# Minibinder mutations against a fungal NTF2-related export protein

A lone tryptophan sits on a strand at this binding site, among other aromatic side chains, arginines and polar loops. It belongs to the target, an NTF2-related export protein from Mucoromycota, against which a script tried mutations in a 64-residue minibinder.

Target sequence: MDPVGIAEKSTEQFVQFFYGSYDKQRNALGNLYRDSSAILWNGNAFSGAQQYSEFLGRLPVSHHEIDVYDCHPITAMTNTQGATGILINVTGTVKYGDHPNKRTFSQTFILAPDEIQAGNYYVQSDNFRFV

Starting binder: QRIPGDRVVDLDDLDETENYLDQLLISYKYTGNPKFLRYIYLIRDAAPGDPEIQRFVREVLAQV

Here is the predicted structure of the unmutated complex.
């Protein structure tokens, strides 16, 4: 399977897991991040997985609906096992708690392949923005 | 008129402006980052003679 096809399959799995967990088991999201992860939420920077997990826990219960996503391998981010990084762009809507408004969002991820656990990825970069 | 810095918003579009003010309120409420409050003030100050924008800002500020 070529690098684009691999990235597409990995992205489908990641997007389903990420937003599914966000809405249903949000405490699981912290495991996707590292201390080195660069995280922006509506222009607010977070330093590492713990700070971001604590923030996510303060948000109301969410419901994400994904409209479209795109991905592409980042070949400059290839690990020693030949796995590439993946650039992901997602657009959709999110609704929080009892607030009446659905909010359109754009979210960009850079996934890096895990050097220790082959076949695993972590979120190197996450930029979430209401639009 | 557009406000630089955070999000480009057209203040002549009242629906877009109200939506952006709501986004700033949510962002301030859950992050505590004072920059979001400053962006609300920037909108207030950019449209001093617009009664609808001033009303939206007052409603948002009442919730902070």

All structures and binding outcomes here were computed by a prediction model rather than measured. Each variant was built on and compared with the best design so far, called the current lead. Mutations always refer to the binder.

## Variant 1

After Asp6→Asn, Arg7→Glu, Gln23→Leu and Asn33→Val, the binder was predicted to hold the target more loosely than the starting design did. Originally, Asp6 formed a salt bridge with target Arg129, Arg7 grazed target Val131, and Gln23 and Asn33 hydrogen-bonded to the target's Val131 backbone and Asn44, respectively. Removing those polar interactions may have hurt, but the variant had no reliable pose to inspect.

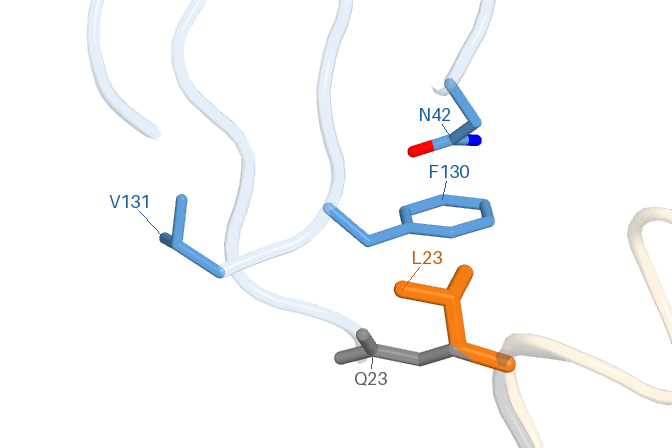
Gln23→Leu is overlaid on the earlier pose, with the old side chain gray, the new one orange, and target Asn42, Phe130 and Val131 blue. Dashes in these pictures mark polar contacts in a single prediction; the discussion ignores those that don't recur across predictions.

## Variant 2

Asp6→Asn with Gln23→Arg produced looser predicted binding than the current lead. Asparagine removed the loop charge that had paired with target Arg129, while arginine put a positive charge on helix 1 near target Arg103. Both seemed electrostatically unfavorable, although the model could not place this binder with confidence.

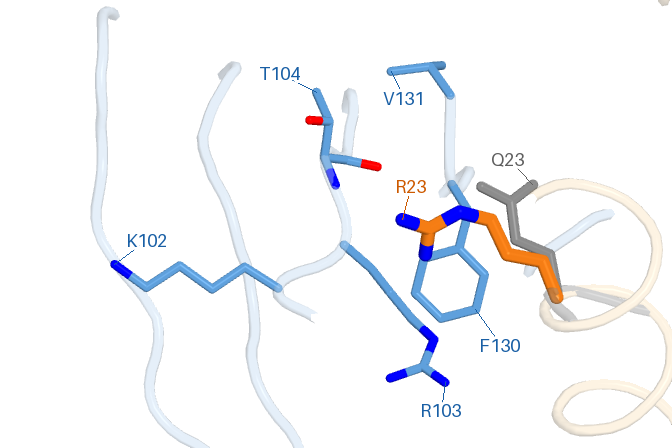
Gln23→Arg is overlaid on the earlier pose near target Lys102, Arg103 and Phe130.

## Variant 3

The Arg7→Tyr, Tyr30→Ser variant engaged the target less strongly in the model than the current lead did. Tyr30, on helix 1, had rested against target Arg58, Leu59 and Pro60, a surface serine is probably too small to cover. The new pose was uncertain, and the loop mutation may also have contributed.

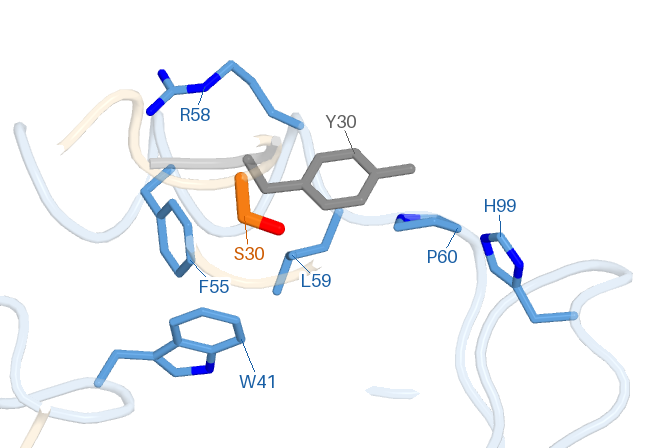
Tyr30→Ser is overlaid on the earlier pose beside target Arg58, Leu59 and Pro60.

## Variant 4

Checked in silico, Gln23→Phe with Phe36→Asn looked like a downgrade. Phenylalanine could not reproduce Gln23's hydrogen bond to the target backbone, and asparagine removed the helix 2 ring that had leaned on target Asn42. Either might explain the result, but no dependable pose emerged. The starting design remained the current lead.

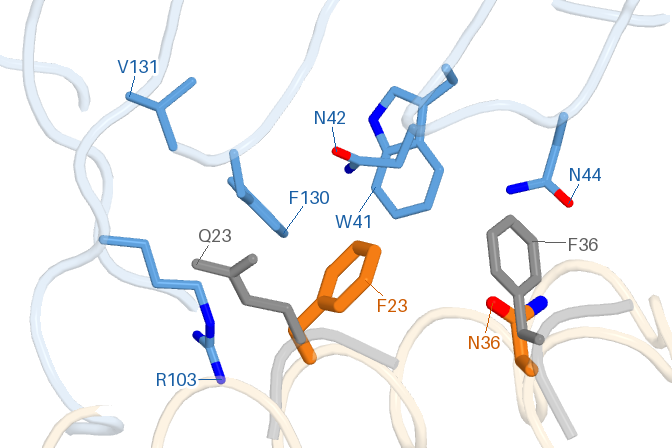
Gln23→Phe and Phe36→Asn are shown with target Asn42, Asn44, Phe130 and Val131.

## Variant 5

The model suggested that Gln23→Asp with Ile26→Phe left affinity far higher than before. Asp23 gave up glutamine's hydrogen bond to the target's Val131 backbone, stayed against Phe130 and gained a salt bridge with Arg103. One helical turn along, Ile26 had touched target Arg103 and Phe130; Phe26 also reached Trp41, Leu59, Pro60 and Tyr96. Elsewhere, binder Ser27 met target Trp41, and binder Arg7 hydrogen-bonded to the target's terminal backbone.

The larger ring plausibly filled a hydrophobic pocket while the acid complemented the arginine beside it, though their contributions were not separated. Both mutations were carried forward.

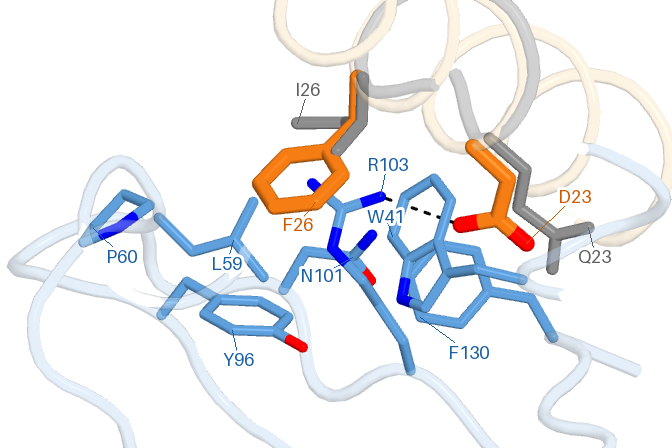
Ile26→Phe and Gln23→Asp are shown among target Trp41, Leu59, Tyr96, Arg103 and Phe130.

## Variant 6

After Asp22→Trp and Gln63→Glu, the binder was predicted to grip more tightly than the current lead. Position 22, on helix 1, traded a salt bridge with target Arg103 for packing against loop residue Pro100. Binder Asn19 gained a hydrogen bond to target Asn101 and contact with Arg103. Meanwhile, binder Arg7 lost its hold on the target's terminus and approached the similarly charged Arg103.

Aromatic rings often stack well on proline, which may have helped outweigh those costs. Position 63, on helix 3, had no steady target contact either way, but its effect was not isolated. Both mutations were kept.

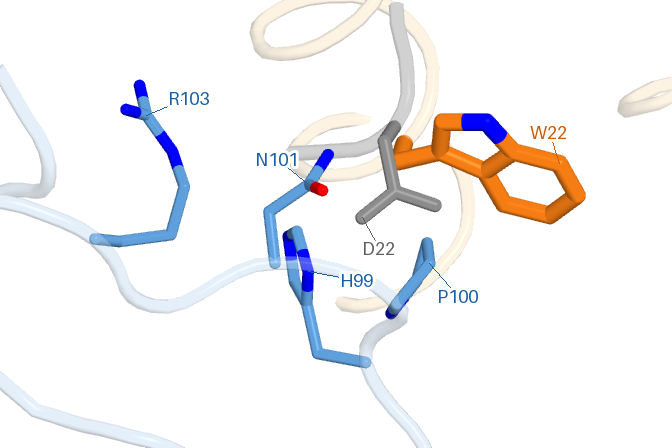
Asp22→Trp is shown beside target His99, Pro100, Asn101 and Arg103.

## Variant 7

Reverting with Trp22→Asp and Asp23→Gln produced looser modelled binding than the current lead. Asp22 recovered its salt bridge with target Arg103, and Gln23 its bond to the target's Val131 backbone. Gone were the Trp22 packing, Asp23's salt bridge and hydrogen bond to target His99, and the contacts of binder Asn19. Since Phe26 remained, the result suggested that the pair at 22 and 23 mattered in its own right.

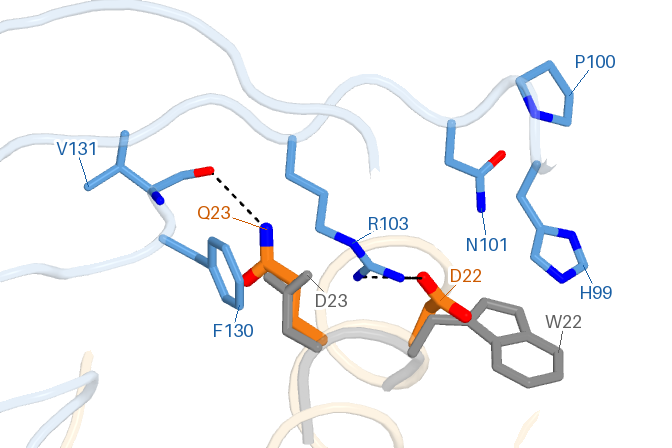
Asp23→Gln and Trp22→Asp are shown with target His99, Pro100, Arg103 and Val131.

## Variant 8

The Tyr39→Phe, Leu42→Glu, Ile43→Leu, Ile53→Val variant was predicted to engage the target more strongly than the current lead. The first three positions lay on helix 2 and the last on helix 3, and none touched the target consistently before or after. Binder Arg7 regained contact with target Val131, but the contacts did not really explain the improvement. All four mutations were carried forward.

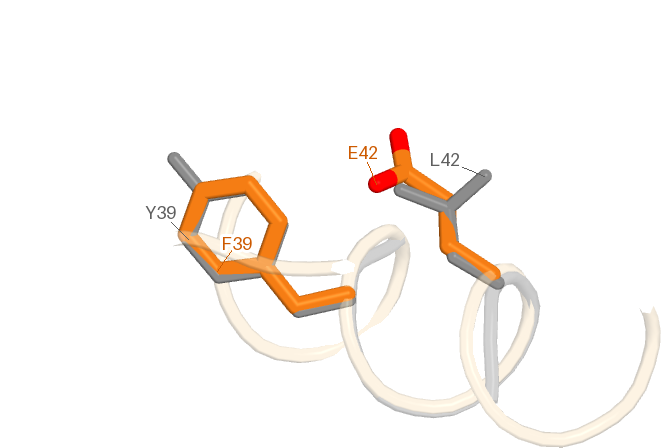
Tyr39→Phe and Leu42→Glu are shown with no target residue near enough to draw.

## Variant 9

On the computed comparison, Asn19→Asp with Asp23→Glu looked like a step down. Both new helix 1 acids formed salt bridges with target Arg103, but position 19 lost its hydrogen bond to target Asn101, and position 23 its bond to His99. Binder Trp22 shifted from target Pro100 toward His99 and Arg103, while binder Phe26 lost touch with His99. Extra charge pairing apparently did not compensate for the altered fit along this target loop.

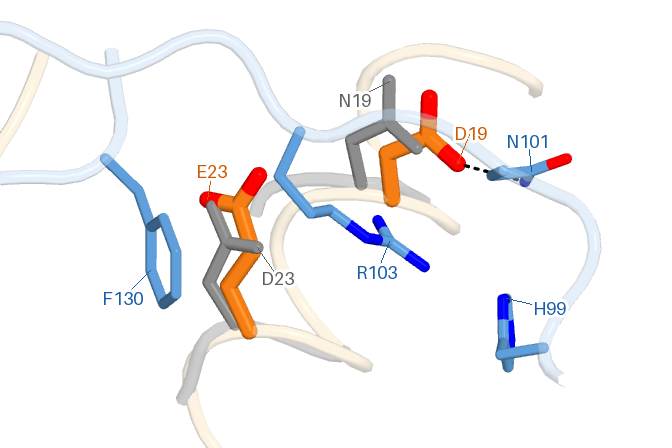
Asp23→Glu and Asn19→Asp are shown with target His99, Asn101, Arg103 and Phe130.

## Variant 10

According to the model, Val8→Trp, Trp22→Asp, Asp23→Glu and Phe56→Leu left affinity lower than before. Asp22 paired with target Arg103 in place of tryptophan's contact with Pro100. Glu23 still lay against target Phe130 but lacked aspartate's links to His99 and Arg103, perhaps because the longer acid fitted less well. Loop position 8 and helix 3 position 56 made no lasting target contacts, leaving their share unknown.

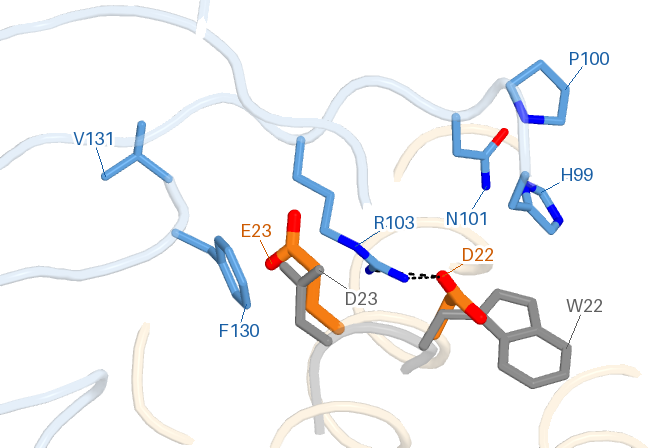
Asp23→Glu and Trp22→Asp are shown near target His99, Pro100, Arg103 and Phe130.

## Variant 11

After Trp22→Asp, Asp23→Gln, Phe26→Ile and Leu43→Ile, the predicted hold was far looser than the current lead's. Positions 22 and 23 returned to their original contacts, and position 43 stayed off the interface. Ile26 touched target Tyr96, Arg103 and Phe130 but missed Trp41, Leu59, Pro60 and His99, all of which the ring had reached. The larger drop than in variant 7 pointed toward Phe26 being important, although the backgrounds also differed.

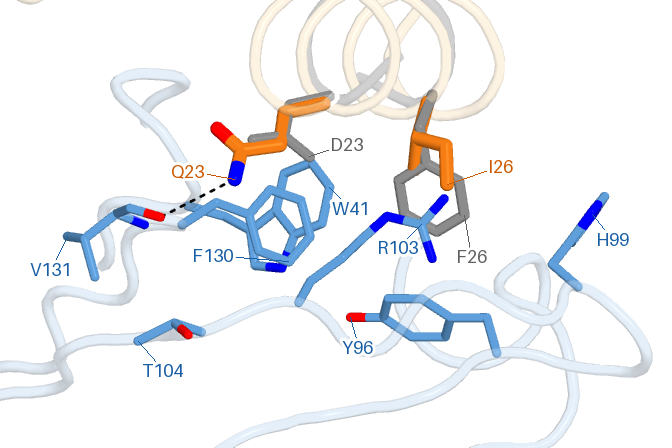
Phe26→Ile and Asp23→Gln are shown with target Trp41, Tyr96, His99, Arg103 and Phe130.

## Variant 12

Asp23→Arg, Phe26→Leu, Tyr30→Trp and Asn33→Asp produced much looser predicted binding than the current lead. With no trustworthy pose, only the old contacts offered clues. The mutations reversed the charge facing target Arg103, removed the ring beside Trp41 and placed an acid by Asn44. They also replaced binder Tyr30, which by then hydrogen-bonded to target Asp98. Any of these could have contributed.

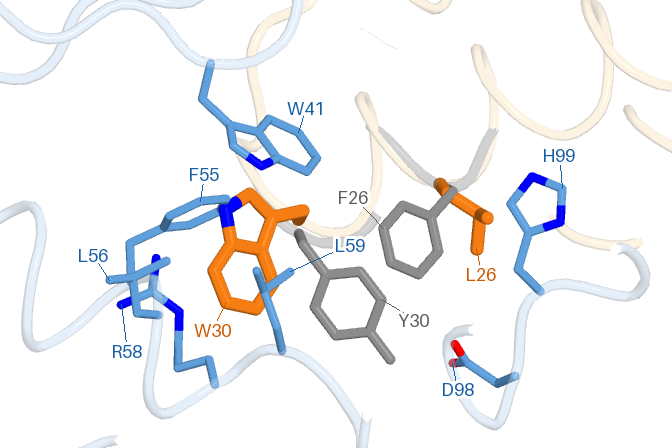
Phe26→Leu and Tyr30→Trp are overlaid on the earlier pose near target Trp41, Arg58, Leu59 and Asp98.

## Variant 13

The Asp23→Gly, Tyr30→Asn variant was computed to engage far less strongly than the current lead. Glycine left no side chain for target His99, Arg103 or Phe130, and may have destabilized helix 1. Asparagine lacked the broad face that tyrosine had laid across target Arg58, Leu59 and Pro60. The binder's placement was too uncertain to confirm either explanation.

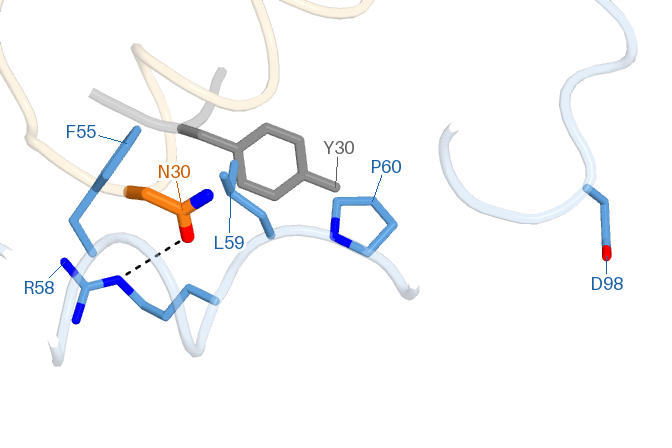
Tyr30→Asn is shown beside target Arg58, Leu59, Pro60 and Asp98.

## Variant 14

Tested in silico, Lys29→Arg with Tyr30→Phe looked like a downgrade. Lys29, on helix 1, had formed a salt bridge with target Asp98, whereas arginine found no steady partner. Phe30 preserved tyrosine's packing but, lacking the hydroxyl, lost the hydrogen bond to that same aspartate. Binder Arg7 also slipped off target Val131. These conservative swaps suggested that the polar links to Asp98 were worth keeping.

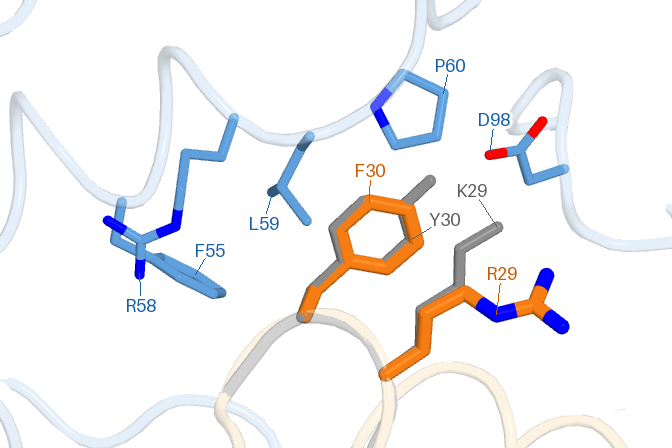
Tyr30→Phe and Lys29→Arg are shown with target Arg58, Leu59, Pro60 and Asp98.

## Variant 15

The model indicated that Trp22→Asp, Asp23→Gln, Phe26→Ile and Pro48→Ala left affinity far lower than before. Ile26 reached only target Tyr96 and Phe130, and the contacts from binder positions 19, 22 and 23 to the target's His99–Asn101 loop disappeared. Binder Asp6 gained a backbone hydrogen bond with target Arg129, while loop position 48 remained uninvolved. The resemblance to variant 11 implicated the shared helix 1 reversions.

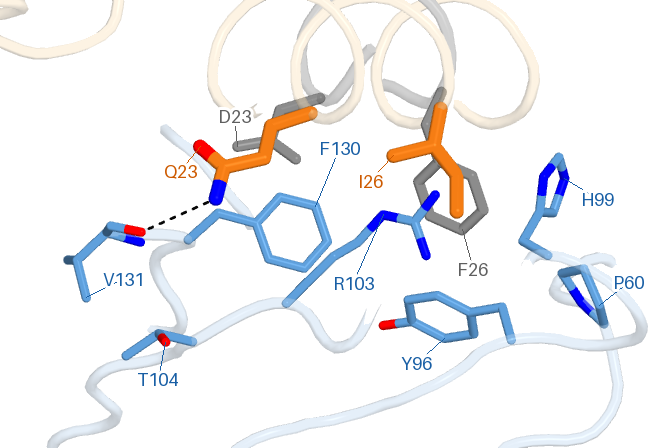
Phe26→Ile and Asp23→Gln are shown among target Pro60, Tyr96, His99, Arg103 and Phe130.

## Variant 16

After Asp6→Asn and Asn33→Asp, the binder was expected to hold on far more loosely than the current lead. Asn6 lost the salt bridge with target Arg129 and found no replacement. Asp33 merely brushed target Asn44, where asparagine had made a hydrogen bond. Both loop mutations preserved size, so charge and hydrogen bonding probably mattered, though neither could be blamed alone.

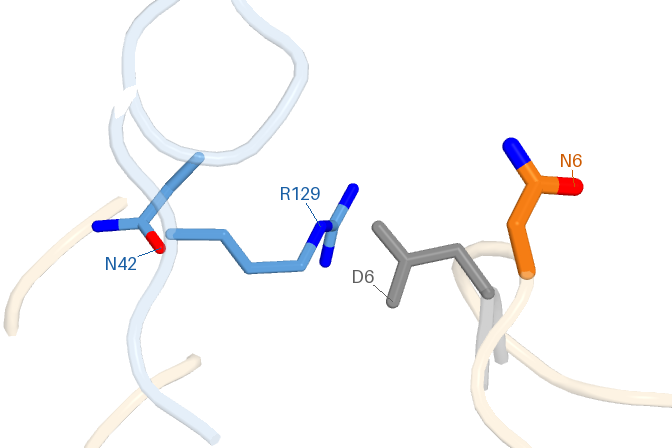
Asp6→Asn is shown with target Asn42 and Arg129.

## What the predictions favored

The best design was variant 8, with far stronger predicted binding than the start. It carried Asp22→Trp, Gln23→Asp, Ile26→Phe, Tyr39→Phe, Leu42→Glu, Ile43→Leu, Ile53→Val and Gln63→Glu, and its interface was modelled confidently.

Final binder: QRIPGDRVVDLDDLDETENYLWDLLFSYKYTGNPKFLRFIYELRDAAPGDPEVQRFVREVLAEV

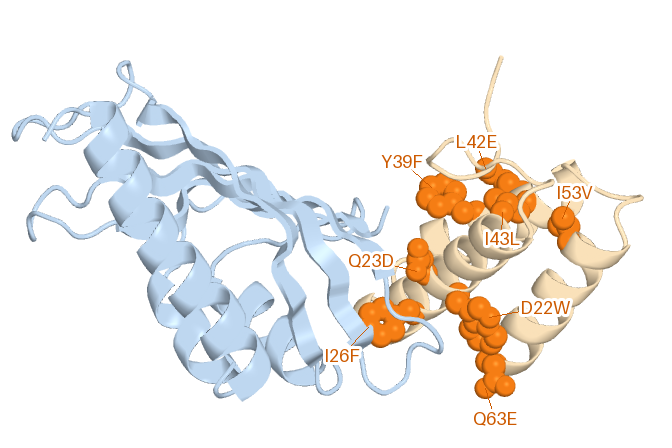
The final complex is shown with the target pale blue, the binder pale orange, and side chains differing from the start as orange spheres.

Because mutations came in groups, the preferences at single positions are inferences. The predictions favored an interface carried by binder helix 1: phenylalanine at 26 for the target's Trp41 pocket, a short acid at 23 for target Arg103 and His99, and tryptophan at 22 against target Pro100. Binder Asn19 supplied an amide for target Asn101, Tyr30 covered target Arg58 to Pro60, and its hydroxyl joined binder Lys29 in engaging target Asp98. In the binder's loops, the predictions favored an acid at 6 for target Arg129 and an amide at 33 for target Asn44.

They argued against smaller, nonaromatic side chains at 26 or 30, a positive charge or longer acid at 23, and even conservative swaps that cost the polar links to target Asp98, Arg129 or Asn44.